Designing a minibinder against a pyridoxamine 5'-phosphate oxidase domain protein

The target is a pyridoxamine 5'-phosphate oxidase N-terminal domain-containing protein from Actinomycetes.

Target sequence: MSGELGTKNLEKLQGTHLDDEAQEELLTTQTECSFVFSTADGWPTGVIMSFIWVDGRFWLTAVEGRRHVKAADRDERVTVIVSSAGALPGRRMVAVRGRVVVHRDRETLDWFLHEFTHRLQPEGPDQWRALLDSPHRVVFEVVPEAKPTSHDQRKIPGNGRGLDTEPARPHKVV

Starting binder: MDIYSLKNVNIVLEIIDEDTLKKLINKLEKRFLDDDDGSKKESYKDYDVIMDESDGYYYIKKKS

In silico complex, binder last:
């Protein structure tokens, strides 16, 4: 009977997190993320990268000599942030702490370049792969380390805007 | 306008043939490895071939 007292923050406590299925949908549908890393002097920073989600890991690519490649070699701790923007309706996000492994071997590159191009460029994967398979291409594998932080705005009345009657606005899918 | 190789590879290859483009890419990657502040573009006719700052994807941009 008295469980209603102190319920002002119940929506935060009762989980506006993505369900496992919703998280998987986001990670398999969205193809762009924020790849967050530390500068040499410890500032958080990031770049927007394309990715694929395979077997519970993020897979990305970059070119040797880039600052985020140097950063990954210096400190493997990263965060990958994925949002619904441009890919799914509703405001959703997941942030995944992980450790990046930088792959430079031909076997990993060949596997990755096949998967990446076929998933992201299905109407010309071989042509795009030929351009991506450049002499200094590297592959990032981000291995998740902790439970993700997530948010699903669809679980909040009024789409989290503070009005009970405000309709949810769908995002356009690109 | 920027014409990204992602999703537009056929258009990029209609403007610059594959062999020429690969040579320009190779030149860009070598220059960048030697000099982090080096130019990330190469000129080809009315276009620049540019290395994307993050993924290292290549795109073309008509010269202004």
């Amino acid at each position: 009977m008295s469980g209603e007292l102190g319920t002002k923050n119940l929506e935060k406590l009762q989980g506006t997190h993505l369900d496992d299925e919703a998280q998987e949908e986001l990670l398999t549908t969205q193809t762009e993320c924020s790849f967050v890393f530390s500068t040499a002097d410890g500032w958080p920073t990031g770049v927007i990268m394309s990715f694929i989600w395979v077997d519970g890991r993020f897979w990305l690519t970059a070119v040797e000599g880039r600052r985020h490649v140097k950063a990954a070699d210096r400190d493997e701790r990263v965060t990958v942030i994925v949002s619904s923007a441009g890919a799914l309706p509703g405001r959703r996000m997941v942030a995944v702490r992980g450790r990046v492994v930088v792959h430079r071997d031909r076997e990993t590159l060949d596997w990755f370049l096949h998967e990446f191009t076929h998933r992201l460029q299905p109407e010309g994967p071989d042509q795009w792969r030929a351009l991506l398979d450049s002499p200094h291409r590297v592959v990032f594998e981000v291995v998740p380390e902790a439970k993700p932080t997530s948010h699903d705005q669809r679980k909040i009345p009024g789409n989290g805007r503070g009005l009970d009657t405000e309709p949810a606005r769908p995002h356009k899918v690109v | 306008m920027d014409i990204y190789s992602l999703k537009n590879v056929n258009i990029v290859l209609e403007i610059i043939d594959e062999d020429t483009l690969k040579k320009l890419i190779n030149k860009l990657e070598k220059r960048f490895l030697d000099d982090d502040d080096g130019s990330k573009k190469e000129s080809y006719k009315d276009y620049d071939v540019i290395m994307d700052e993050s993924d290292g994807y290549y795109y073309i941009k008509k010269k202004s």

Every structure and binding effect here is computed, and none has been measured.

1. The first design changes binder aspartate 55 to threonine and tyrosine 57 to lysine. In this loop, Asp55 touches target Met49 and makes a backbone hydrogen bond to Arg137, while Tyr57 rests against target Ser50, Phe116, Trp128 and Leu132. All told, the variant is predicted to bind far more weakly, so the starting binder remains the template for further changes. No reliable pose emerges. Putting a lysine among hydrophobic groups may be costly, but either change could be responsible.

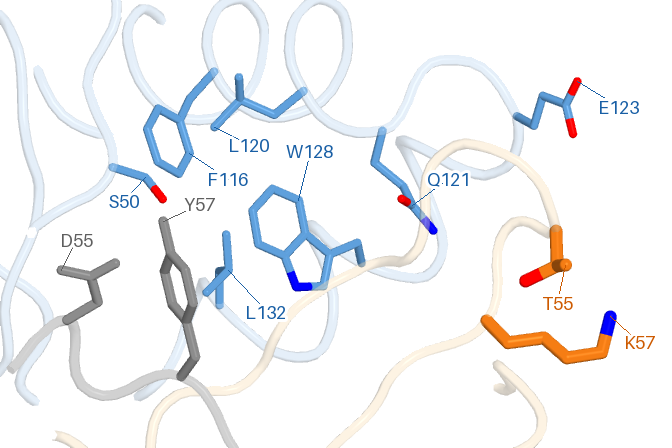
Aspartate 55 to threonine and tyrosine 57 to lysine, overlaid on the earlier pose, with old side chains gray, new ones orange, and target residues including Phe116 and Trp128 blue. In every panel, a dashed line is a polar contact in that particular model; the text counts only contacts that most of the models share.

2. Binder glutamate 53, a loop residue whose backbone hydrogen-bonds to target Arg66, goes to aspartate. This seems to leave predicted affinity about the same, and the template stays. Asp53 keeps the bond, presumably because a backbone contact depends little on side-chain length.

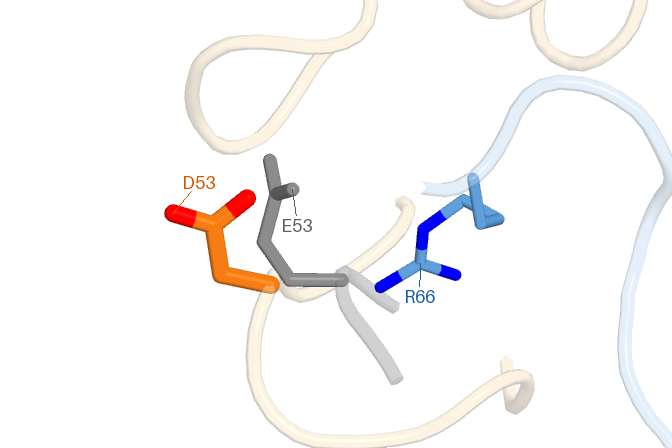
Glutamate 53 to aspartate, beside target Arg66.

3. This design changes glutamate 29 to isoleucine and glycine 56 to glutamine. Glu29, in the binder's second helix, touches target Val63 and His136 and hydrogen-bonds to Ser134 and the His136 backbone. The backbone of loop residue Gly56 bonds to target Arg137. Were the binder to take on both, the expected result would be a large loss of binding, so neither is kept. The model cannot settle on a pose, and lost hydrogen bonds or a crowded loop could each explain that.

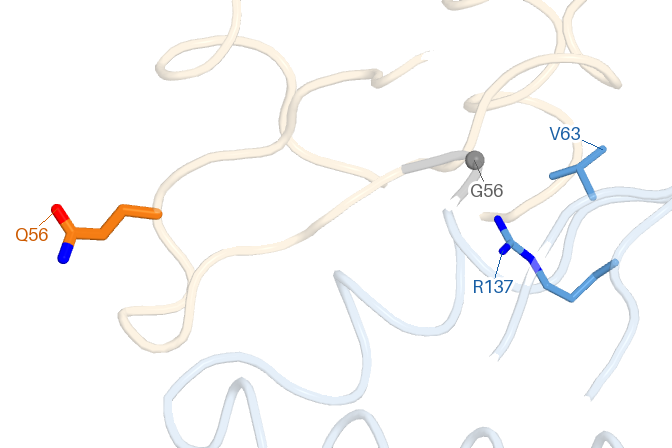
Glycine 56 to glutamine, overlaid on the earlier pose near target Val63 and Arg137.

4. Serine 5 goes to leucine in the binder's first strand, and lysine 22 to tryptophan in its second helix. Ser5 has no consistent partner, while Lys22 leans on target Ala130. The computed outcome is a large loss of engagement, and the template stands. Tryptophan may be too bulky here, but without a trustworthy pose that is a guess.

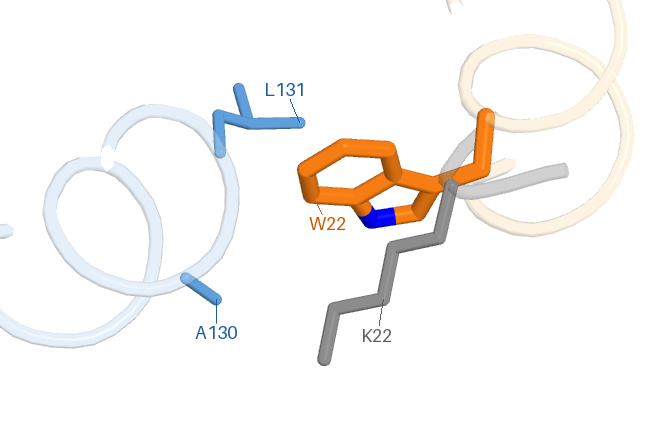
Lysine 22 to tryptophan, near target Ala130 and Leu131.

5. Here lysine 7 to arginine is paired with glutamate 53 to aspartate. Both old loop residues hydrogen-bond through their backbones, Lys7 to target Gln121 and Glu53 to target Arg66. Overall, the variant is predicted to bind more strongly, and it becomes the template. Both bonds survive, and Arg7 also packs against target Leu120 and Trp128 and hydrogen-bonds to Gln121 and the Leu120 backbone. Since Asp53 alone is neutral, the gain probably comes from arginine, whose broad, flat tip can both pack and donate hydrogen bonds.

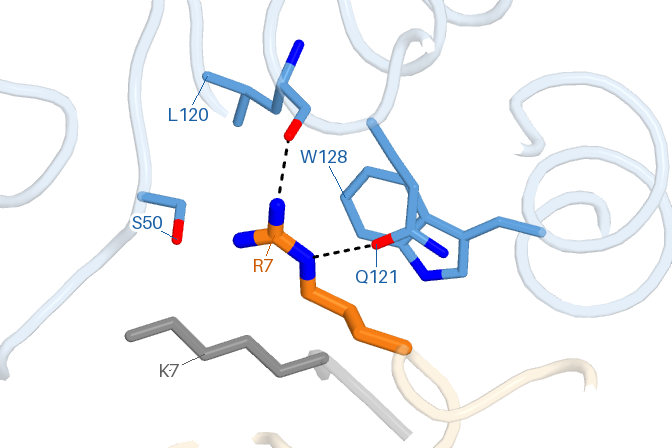
Lysine 7 to arginine near target Leu120, Gln121 and Trp128, with the old binder overlaid on the new pose.

6. In the binder's second helix, asparagine 26 goes to phenylalanine and glutamate 29 to isoleucine. Asn26 touches target Pro135, and Glu29 bonds to the flanking Ser134 and His136. The pair seems to diminish predicted affinity sharply and is dropped. The binder has no dependable placement. Ile29 is shared with design 3, which casts suspicion on losing the carboxylate without isolating it.

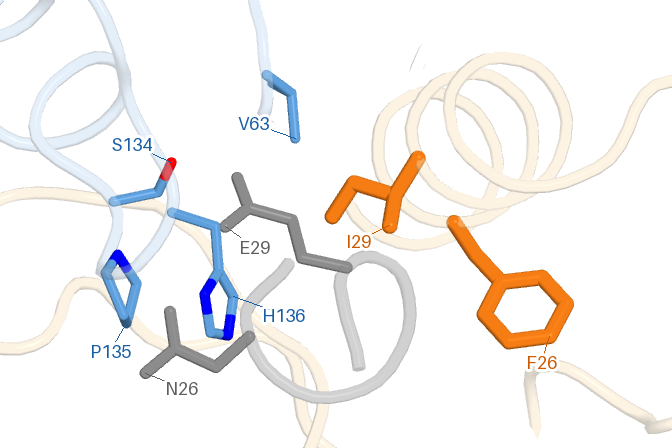
Asparagine 26 to phenylalanine and glutamate 29 to isoleucine, overlaid on the earlier pose near target Ser134, Pro135 and His136.

7. The changes are leucine 6 to methionine and leucine 33 to alanine. Binder loop residue Leu6 grazes target Trp128 and Leu131, and Leu33, in the second helix, sits against target Glu64 and His136. Adopting both would leave modelled binding essentially unchanged, so the template stays. Met6 remains peripheral, while Ala33 still touches target His136 and forms a backbone-to-backbone hydrogen bond with Glu64. Leucine's full bulk appears unnecessary at 33.

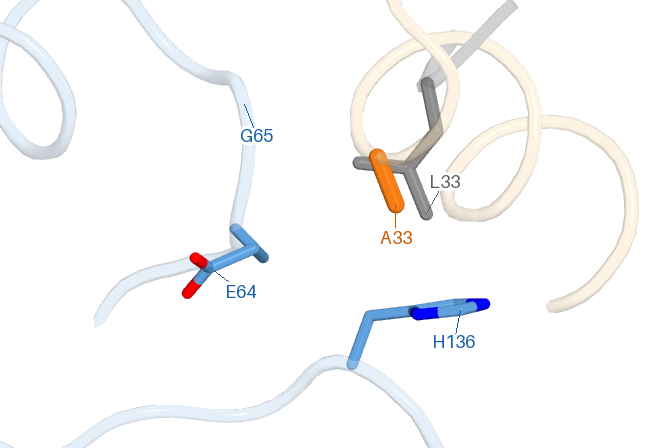
Leucine 33 to alanine, near target Glu64, Gly65 and His136.

8. Binder glutamate 29 goes to histidine and methionine 51 to leucine. Glu29 bonds to target Ser134 and His136, and Met51, in the third strand, lies against target Val63 and Arg66. The predicted outcome for engagement is a large loss, and both are discarded. No convincing pose is found. Histidine may not reproduce glutamate's hydrogen bonds, though Leu51 could contribute too.

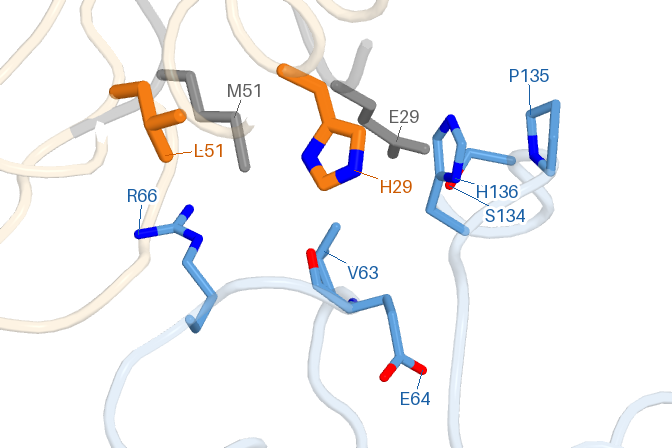
Glutamate 29 to histidine and methionine 51 to leucine, near target Val63, Arg66, Ser134 and His136.

9. This design changes glutamate 29 to lysine and leucine 33 to phenylalanine. The old residues sit a helical turn apart, both touching target His136. Taken together, the changes give far weaker predicted binding, leaving the template as it is. The pose is uncertain, but reversing a charge and adding a ring plausibly disrupt the same small patch.

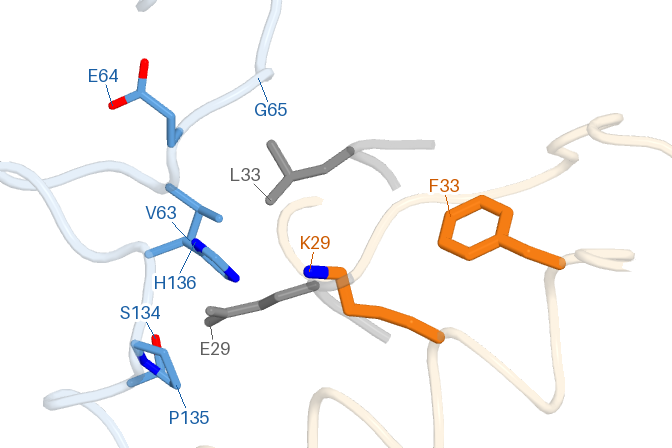
Glutamate 29 to lysine and leucine 33 to phenylalanine, overlaid on the earlier pose near target Val63, Glu64 and His136.

10. Binder arginine 7 and valine 9 each go to leucine. Arg7 engages target Leu120, Gln121 and Trp128, while Val9, in the first helix, touches target Gln127 and Trp128. These changes seem to diminish computed affinity greatly and are not kept. There is no reliable pose to inspect. Leucine cannot supply arginine's side-chain hydrogen bonds, and it may also crowd position 9.

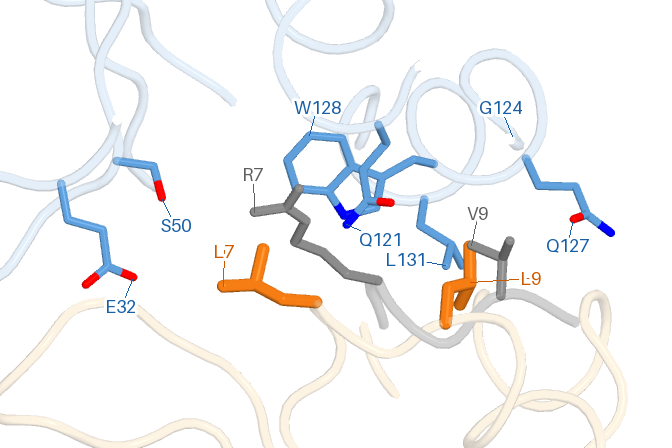
Arginine 7 to leucine and valine 9 to leucine, near target Gln121, Gln127 and Trp128.

11. Isoleucine 15, in the binder's first helix and without a lasting target contact, goes to leucine. Were the binder to take this on, the expected result would be no real change in binding, so Ile15 stays. Leu15 finds no partner either, as suits a conservative swap away from the interface.

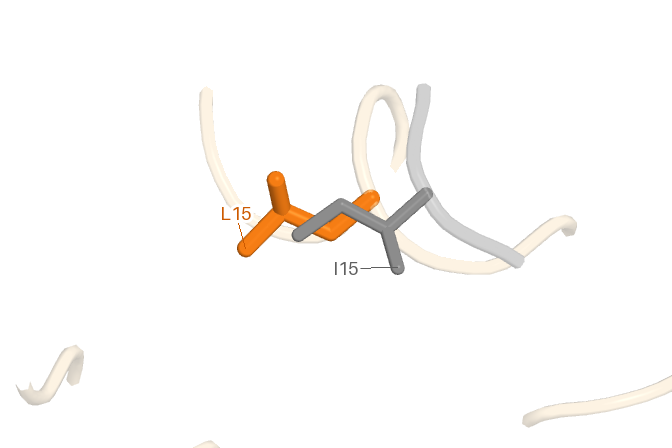
Isoleucine 15 to leucine, with no target residue close enough to draw.

12. Binder leucine 33, which rests against target Glu64 and His136, goes to asparagine. The computed outcome is a loss of engagement, and Leu33 is retained. The variant cannot be placed with confidence. Alanine is tolerated in design 7, so the likelier trouble is asparagine's polarity or its poor fit to a helix, rather than reduced size.

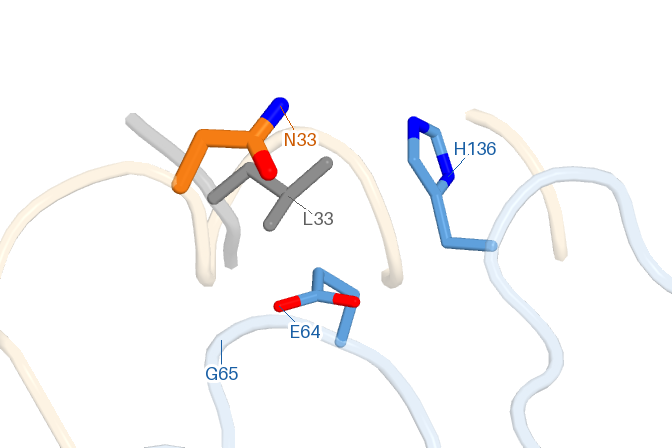
Leucine 33 to asparagine, near target Glu64, Gly65 and His136.

13. Asparagine 10, in the binder's first helix, goes to phenylalanine. Asn10 only brushes target Gln127. All told, this variant is predicted to bind more strongly and becomes the template. Phe10 lies against target Glu123, Gly124 and Gln127. Glycine's lack of a side chain probably lets the ring settle close to the target backbone, covering surface that asparagine leaves unused.

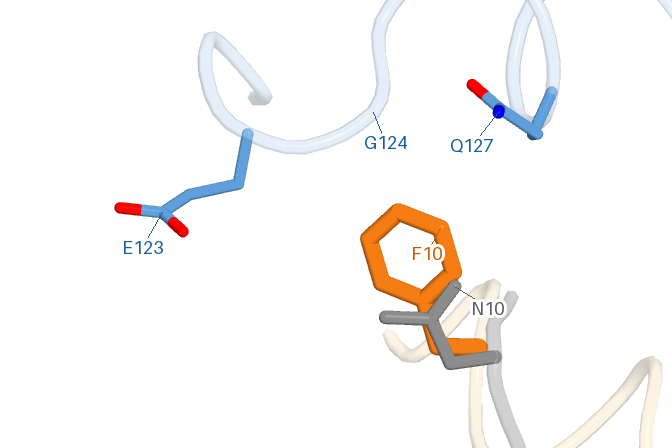
Asparagine 10 to phenylalanine, near target Glu123, Gly124 and Gln127.

14. Binder aspartate 52, a loop residue whose backbone hydrogen-bonds to target Arg66, goes to glycine. This seems to enhance predicted affinity, and Gly52 joins the template. The same bond persists, and contact shifts elsewhere offer no clear explanation. Glycine may let the loop adopt a less strained shape.

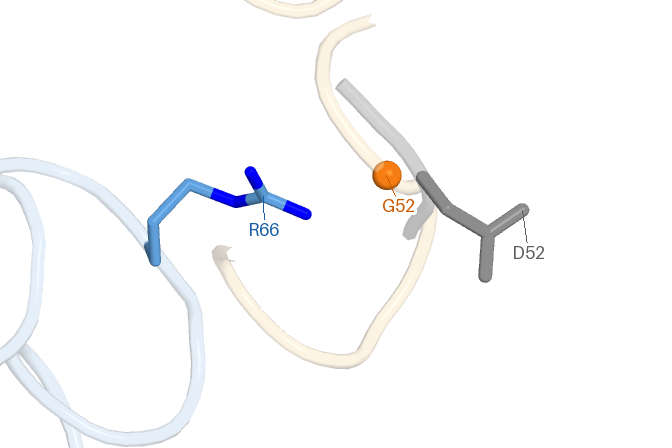
Aspartate 52 to glycine, beside target Arg66.

15. In the same loop, aspartate 55 goes to proline and tyrosine 57 to glutamate. In the current template, Asp55 only skims target Val47, Ile48, Arg66 and His68, while Tyr57 touches target Met49 and hydrogen-bonds to Ser50. Taking on both would improve modelled binding, so this becomes the template. Pro55 packs against target Ile48 and Met49. Glu57 forms a salt bridge with target Arg137, touches Ala62 and Arg66, hydrogen-bonds to the Val63 backbone, and bonds through its own backbone to Arg66. Proline may stiffen the loop while glutamate complements the nearby arginines, which would also fit the poor showing of Lys57 in design 1. Neither change is tested alone.

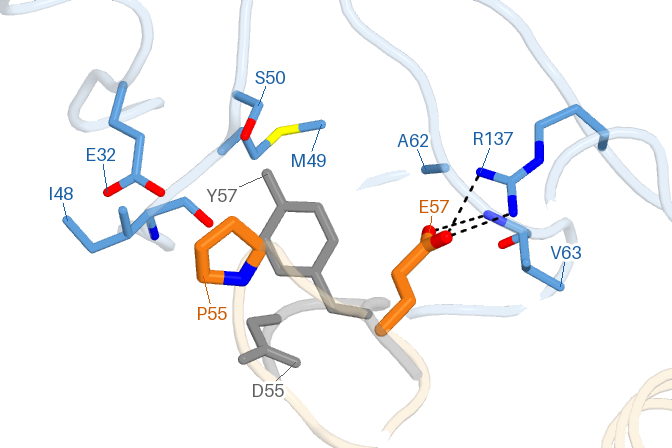
Aspartate 55 to proline and tyrosine 57 to glutamate, near target Ile48, Met49, Val63 and Arg137.

16. Binder glutamate 29 goes to aspartate and glutamate 57 to serine. Glu29 hydrogen-bonds to target Ser134 and His136, and Glu57 pairs with target Arg137. The predicted outcome is a large loss of engagement, and the template stays. Asp29 still reaches target Val63 and Ser134 but loses His136, while Ser57 makes no consistent contact. Both side chains are probably too short, and serine also lacks the charge, though their shares of the loss cannot be separated.

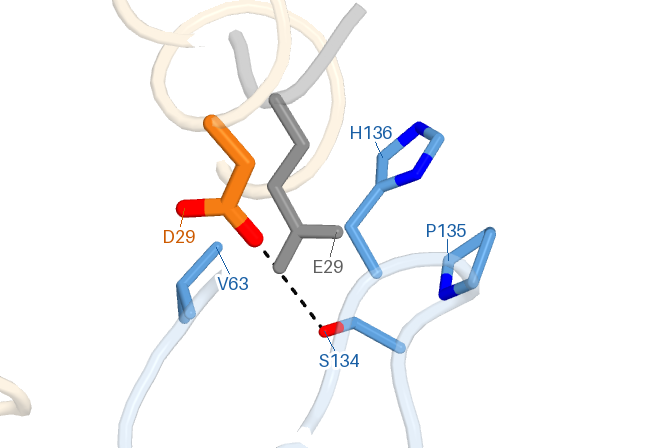
Glutamate 29 to aspartate, near target Val63, Ser134 and His136.

The best overall is design 15, predicted to bind far better than the start, with a confidently modelled interface. It carries the new residues Arg7, Phe10, Gly52, Asp53, Pro55 and Glu57.

Final binder: MDIYSLRNVFIVLEIIDEDTLKKLINKLEKRFLDDDDGSKKESYKDYDVIMGDSPGEYYIKKKS

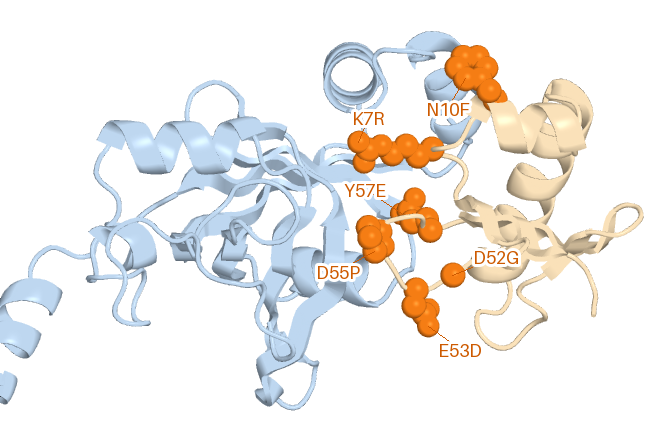
The final complex, with the target pale blue, the binder pale orange and the changed side chains as orange spheres.

The predictions favor a binder that covers the target from Leu120 to Leu131, using arginine at binder position 7, an aromatic ring at 10, and nonpolar support from Val9, Leu21 and Ile25. They favor long acidic side chains at 29, facing target Ser134 and His136, and at 57, facing target Arg137. The loop along target Arg66 does best with glycine at 52 and with proline at 55 accompanying Glu57, while either acid serves at 53. Position 33 accepts leucine or alanine.

The predictions argue against asparagine at 33 and against replacing Glu29, since every design that replaces it fares far worse, although always alongside a second change. With the same caveat, they disfavor leucine at 7, tryptophan at 22, and lysine or serine at 57.